# Substitutions in a nanobody against a ribosome recycling factor domain-containing protein

A single tyrosine stood out among the lysines, glutamates and aliphatic side chains of this largely helical site. It belonged to the target, a ribosome recycling factor domain-containing protein from Nitrospinota, and the binder was a 120-residue nanobody. Nothing was measured at the bench: all structures and effects on binding were model predictions.

Target sequence, possibly one domain of the protein: MSGLKSAWELSLEKSEKLVPELKNKKKITKQQKERINDIRKEYIAKIADKDVMMQDKLGKLNDRIPPDEIKYAMEALQKEFAEEKKILEEKMEKEIESVRN

Starting nanobody: EVQLVESGGGVVQPGGSLRLSCAASGFTFRVSLLYWYRQAAGIERELIARITTEGDTGYVDSVKGRFTISRDNSENTMYLQMNSLRAEDTGLYYCAKLDLRSLSDSWAIWGQGTLVTVSS

The predicted pose of the binder on its target:
Amino acid sequence: MSGLKSAWELSLEKSEKLVPELKNKKKITKQQKERINDIRKEYIAKIADKDVMMQDKLGKLNDRIPPDEIKYAMEALQKEFAEEKKILEEKMEKEIESVRN
Amino acid sequence: EVQLVESGGGVVQPGGSLRLSCAASGFTFRVSLLYWYRQAAGIERELIARITTEGDTGYVDSVKGRFTISRDNSENTMYLQMNSLRAEDTGLYYCAKLDLRSLSDSWAIWGQGTLVTVSS
Repeated sequence: MSGLKSAWELSLEKSEKLVPELKNKKKITKQQKERINDIRKEYIAKIADKDVMMQDKLGKLNDRIPPDEIKYAMEALQKEFAEEKKILEEKMEKEIESVRN
Repeated sequence: EVQLVESGGGVVQPGGSLRLSCAASGFTFRVSLLYWYRQAAGIERELIARITTEGDTGYVDSVKGRFTISRDNSENTMYLQMNSLRAEDTGLYYCAKLDLRSLSDSWAIWGQGTLVTVSS
């Protein structure tokens, strides 16, 4: 599943010979590309774990929340998951950016 | 880490008022559904009020018209204004939020509680 090198990344490497100034400013190494892929995998796993946790809690609300309050709890779990996912994605992008520099 | 800290409890005469605060940290407050619960001696905790992210409120019948839940997202704080207090309102008051952890038996994260005593 880990795409070590995409067609886009391979094409970018070949273009370095044609545009030296761009190469000097935007080139990333194979090791940097591998690190970026590892970061993406780590965050995808973190988001999947949160999704599983949310689904588990959604399935158990009937035992803990009065029936007329369940819709509010369901909506809140979904909103909180969406926010946590957004935070993780932002954190992932910051880590990826730090690898490129 | 997620923390909820209640304050504002105390001793008050029947008919009196108190305002409870719940200071929150360690999570995105503005997207969280929040609760006030209370526990009298020898009784399980009971839900008394809820406030949604949109500010929609709900109350158990025994406190409707007397208690008002509110939130201030800029201060990460939820409040419970309690008016016309009665002896049966005596108890330990907790704020709570839903717990998203899959390995926990707990459905909610709780504060330590703040004691409200209504006595003549």

At the start, the binder's CDR2 faced that tyrosine, Y72, along with target E69 and K79. CDR1 followed the same helix to target E83, while CDR3 reached across to the helix bearing target K57 and R64. Each trial made one substitution in the incumbent, the best design so far, and was compared with it.

## Trial 1: R50→Y

R50→Y in CDR2 was predicted to impair binding severely. The arginine had formed a salt bridge with target E69 while lying against target Y72, and with tyrosine the nanobody could not be placed reliably. A ring could in principle meet Y72, but it has no positive charge for the glutamate, which was probably the important loss.

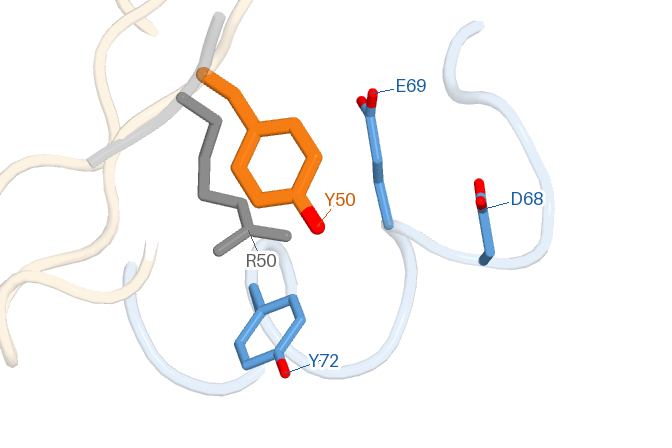
Binder R50→Y beside target D68, E69 and Y72, with the old side chain gray, the new one orange and target residues blue. The close-ups each come from a single predicted structure, whose polar contacts are dashed; a bond that most other predictions lack is treated as absent in the text.

## Trial 2: W107→L

W107→L in CDR3 ranked higher and was carried forward. Tryptophan had rested against target R64 and I65; leucine kept both and also reached target K57 and L61. Binder D99 gained a salt bridge to target K57, and binder D105 a backbone hydrogen bond to target R64. The smaller side chain may have let the loop settle more closely onto the helix.

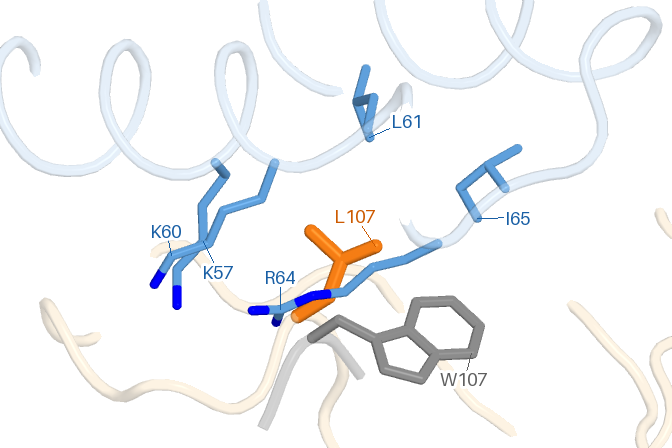
Binder W107→L with target K57, K60, L61, R64 and I65.

## Trial 3: T52→S

The CDR2 substitution T52→S was computed to be unfavorable. Serine touched target Y72 as threonine had, though without the methyl group it plausibly fitted the ring less well. Elsewhere, binder D56 met the same ring and binder D105 paired with target K60, but binder D99 lost its salt bridge to target K57.

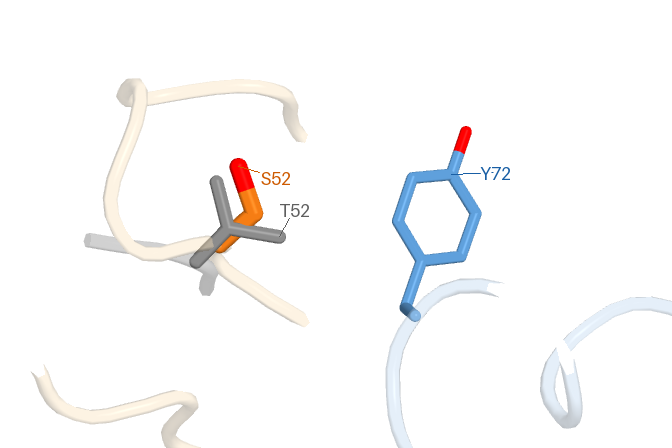
Binder T52→S next to target Y72.

## Trial 4: R50→S

With R50→S, the design ranked far lower. Serine is too short to cover target Y72 as arginine had and cannot form a salt bridge with target E69, and no dependable binding arrangement emerged. Since a large and a small neutral residue fared alike, arginine's combination of reach and charge seemed to matter.

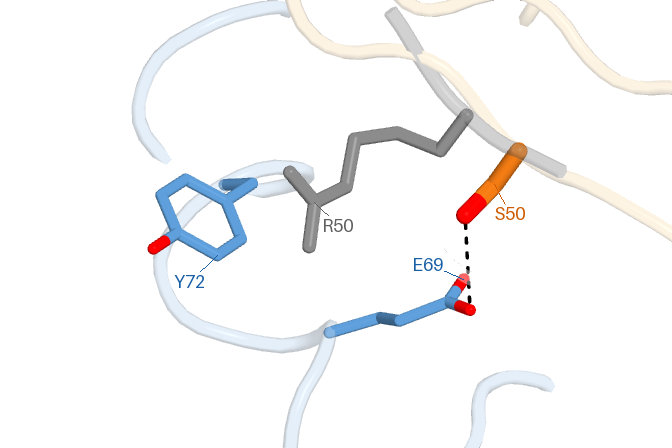
Binder R50→S with target E69 and Y72.

## Trial 5: S106→D

S106→D in CDR3 was predicted to diminish binding. The backbone hydrogen bond to target K57 survived, and binder D105 gained a salt bridge to target K60. However, binder D99 lost its bridge to K57, and binder L103 left target V52 and D56. Another carboxylate in a loop already carrying D99 and D105 may have shifted its shape.

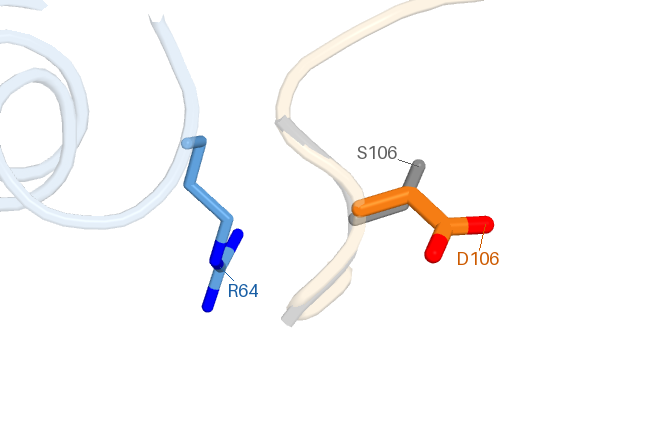
Binder S106→D shown with target R64.

## Trial 6: L100→M

L100→M, also in CDR3, ranked lower than the incumbent. Leucine had sat between the helices, among target M53, M54, L77, E80 and F81, and methionine exchanged M53 for target E84. Binder D99 traded its salt bridge with target K57 for a backbone hydrogen bond, and binder L103 lost target V52 and D56, although binder D105 paired with target K60. This mostly hydrophobic patch apparently preferred a compact, branched side chain to a flexible one.

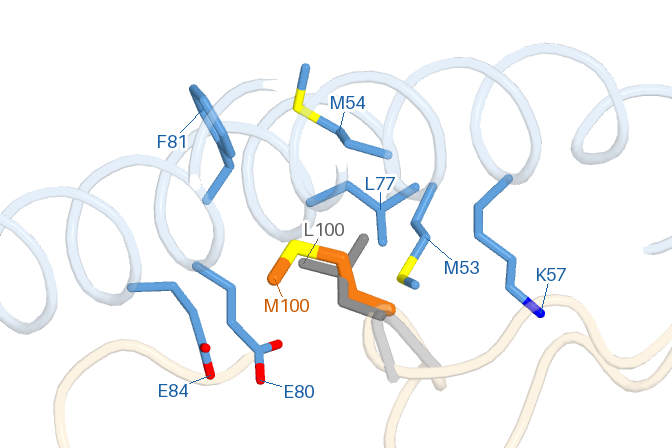
Binder L100→M among target M53, M54, K57, L77, E80, F81 and E84.

## Trial 7: T52→V

T52→V was computed to be strongly unfavorable. Although shaped like threonine, valine only grazed target Y72. The salt bridges from binder E54 to target K79 and from binder D99 to target K57 disappeared, and gains elsewhere did not compensate. Taken with the serine result, this suggested that the position used both threonine's hydroxyl and its methyl.

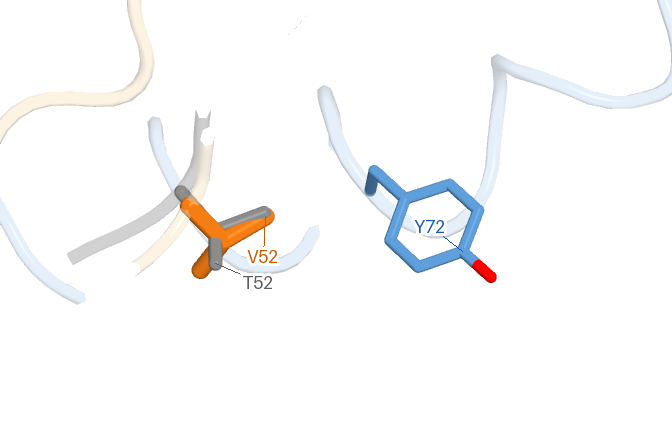
Binder T52→V beside target Y72.

## Trial 8: L103→V

Shortening a CDR3 side chain through L103→V was predicted to impair binding. Leucine had covered target V52, M53 and D56, whereas valine, a carbon shorter, scarcely reached M53. Binder D99 lost its salt bridge to target K57, and binder S104 its backbone hydrogen bond to target K60, so leucine's length may have helped to seat the surrounding loop.

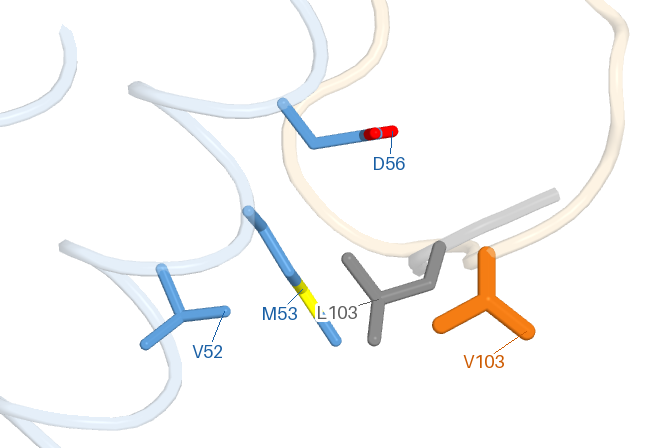
Binder L103→V with target V52, M53 and D56.

## Trial 9: T53→E

T53→E in CDR2 was predicted to be roughly neutral, and the incumbent stayed. Threonine had hydrogen-bonded to target K79; glutamate lay along that lysine and formed a salt bridge. Binder E54 already paired with K79, so another acid may have gained no more than it cost to pull from water.

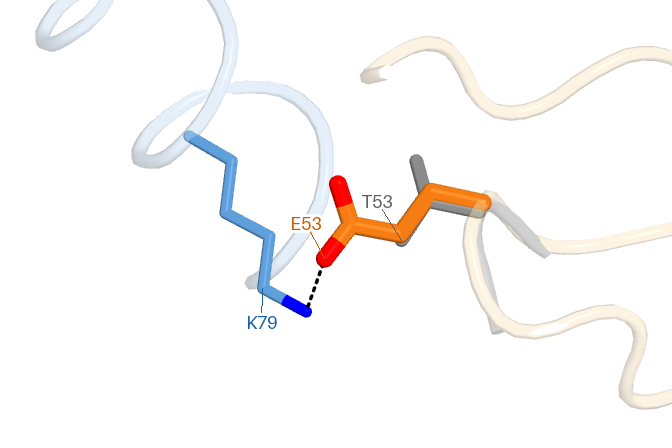
Binder T53→E near target K79.

## Trial 10: V31→R

In CDR1, V31→R was predicted to be deleterious. Valine had nestled against target E83, but arginine hardly met it despite the complementary charge. Binder T28 lost its contact with E83 and binder R30 its salt bridge there. Farther away, binder Y37 gained a hydrogen bond to the backbone of target R64, and binder D99 held target K57 by a backbone hydrogen bond instead of a salt bridge. The longer side chain probably unsettled CDR1.

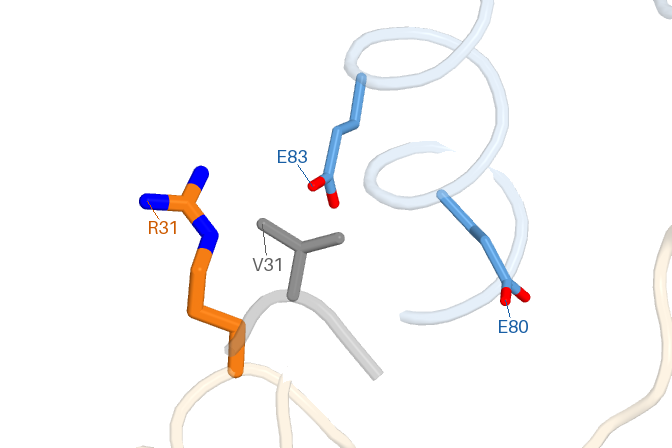
Binder V31→R with target E80 and E83.

## Trial 11: E54→Q

E54→Q in CDR2 ranked about level with the incumbent and was not kept. The salt bridge to target K79 gave way to a marginal contact. Ion pairs exposed to water often contribute little, and together with T53→E this suggested that charge around K79 counted for little.

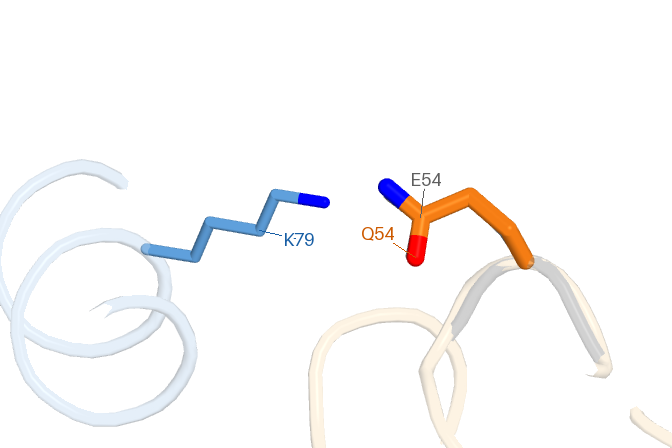
Binder E54→Q beside target K79.

## Trial 12: T28→N

T28→N in CDR1 was computed to be unfavorable. Asparagine hydrogen-bonded to target E83, which threonine had simply leaned on, and binder D105 gained a salt bridge to target K60. In exchange, binder R30 lost its salt bridge to E83, binder V31 its contact there, and binder L33 its contact with target A73. The new bond seemed to come at its neighbors' expense.

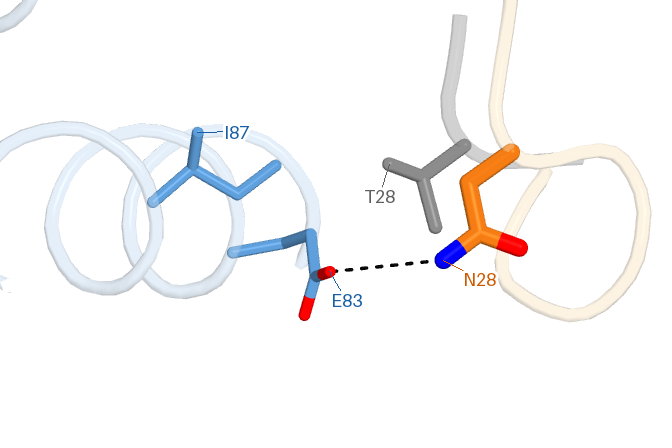
Binder T28→N with target E83 and I87.

## Trial 13: D56→Y

D56→Y in the binder's CDR2 was predicted to boost binding, and this design became the incumbent. Aspartate had only brushed target Y72, and tyrosine made no persistent contact with the target, so the contacts did not explain the gain. Removing a negative charge from the loop facing target E69 was one untested possibility.

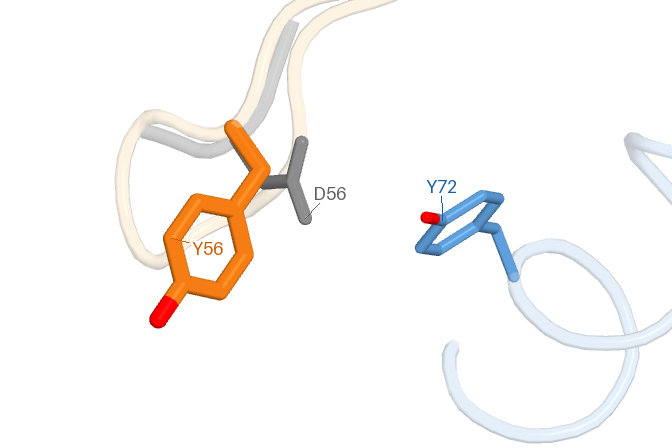
Binder D56→Y shown with target Y72.

## Trial 14: T52→S alongside Y56

Repeated on the incumbent carrying Y56, T52→S ranked far lower. Serine again kept the contact with target Y72. Binder Y56 now touched that ring, binder T53 met target A76 and K79, and binder R101 was no longer near the like-charged target K50. These harmless-looking changes did not account for the drop, but threonine had now been preferred in both backgrounds.

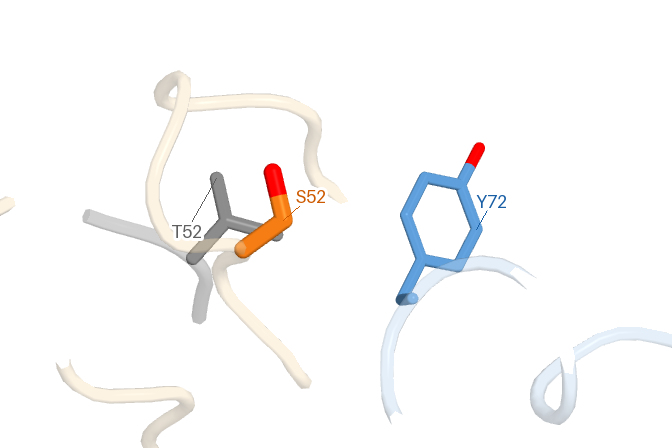
Binder T52→S and target Y72.

## Trial 15: A108→F

A108→F in CDR3 was predicted to be beneficial and was retained. Alanine had made no lasting target contact, while phenylalanine reached I65, in the target loop between the helices. Binder L107 gave up its own contact with I65, so the broad ring perhaps covered that hydrophobic side chain better.

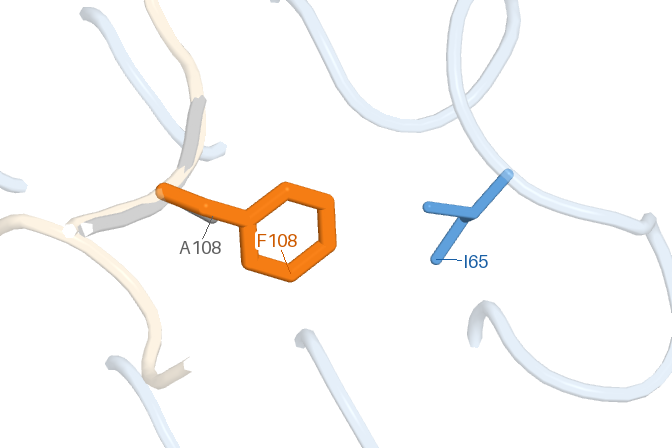
Binder A108→F next to target I65.

## Trial 16: V31→N

V31→N was predicted to diminish binding. A hydrogen bond to target E83 replaced valine's nonpolar contact, but binder R30 lost its salt bridge to E83, and binder L100 its backbone hydrogen bond to target K50. Both polar replacements for V31 had cost the R30 bridge, suggesting that the small nonpolar residue helped to position that pair.

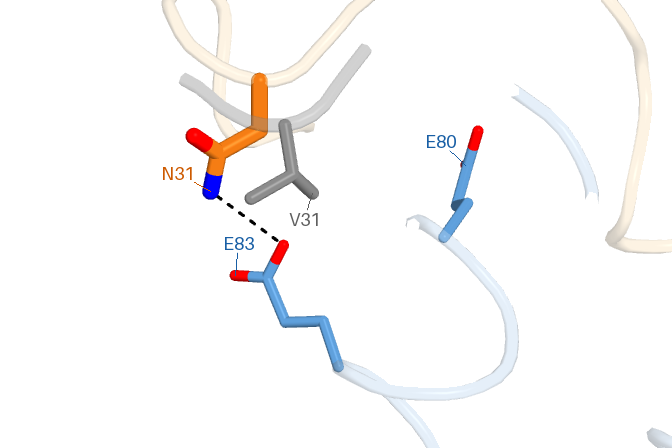
Binder V31→N near target E80 and E83.

## Trial 17: T28→K

The design carrying T28→K ranked lower. Lysine kept threonine's contact with target E83 and added a salt bridge, while binder R101 lost its bridge to target E84. As with asparagine, a new polar interaction from this position came with a loss elsewhere, which may have outweighed it.

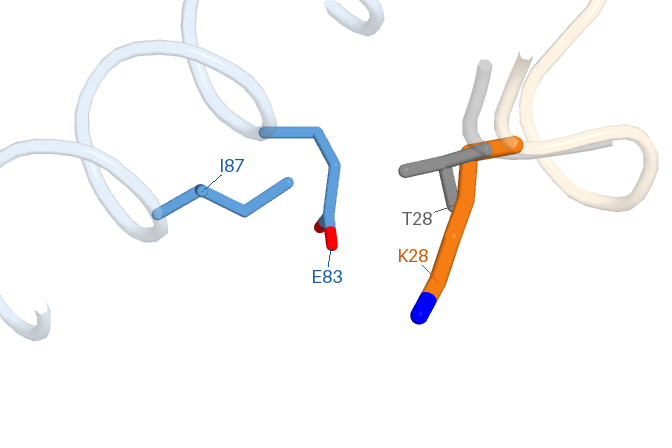
Binder T28→K beside target E83 and I87.

## W107→L, D56→Y and A108→F together

The best design was the incumbent from trial 15. With these three substitutions it ranked far higher than the start, and its interface was predicted with confidence.

Final nanobody: EVQLVESGGGVVQPGGSLRLSCAASGFTFRVSLLYWYRQAAGIERELIARITTEGYTGYVDSVKGRFTISRDNSENTMYLQMNSLRAEDTGLYYCAKLDLRSLSDSLFIWGQGTLVTVSS

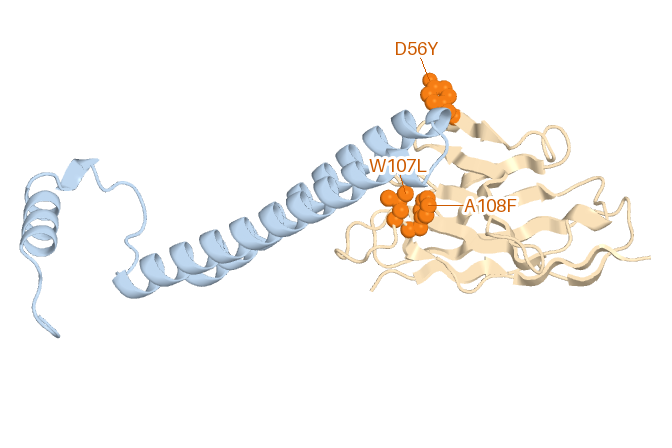
The whole final complex, with the target pale blue, the binder pale orange and the side chains changed from the start as orange spheres.

Around target E69 and Y72, the predictions strongly favored a long, positive arginine at binder position 50 and a threonine at 52. Tyrosine was preferred to aspartate at binder position 56, for unclear reasons. At target E83, they favored the compact binder residues T28 and V31 flanking the salt bridge from R30.

In CDR3, the predictions favored hydrophobic side chains of a particular size and shape: binder L100 between the helices, L103 on target V52 and M53, L107 by target L61, and F108 on target I65. The salt bridge from binder D99 to target K57 accompanied the better designs, though no trial isolated it.

The predictions argued against replacing binder R50 or T52, shortening L103, putting methionine at 100 or aspartate at 106, and placing larger polar residues at 28 or 31. Binder positions 53 and 54 tolerated the charge changes tried, but no substitution that added a salt bridge or hydrogen bond to target K79 or E83 improved predicted binding.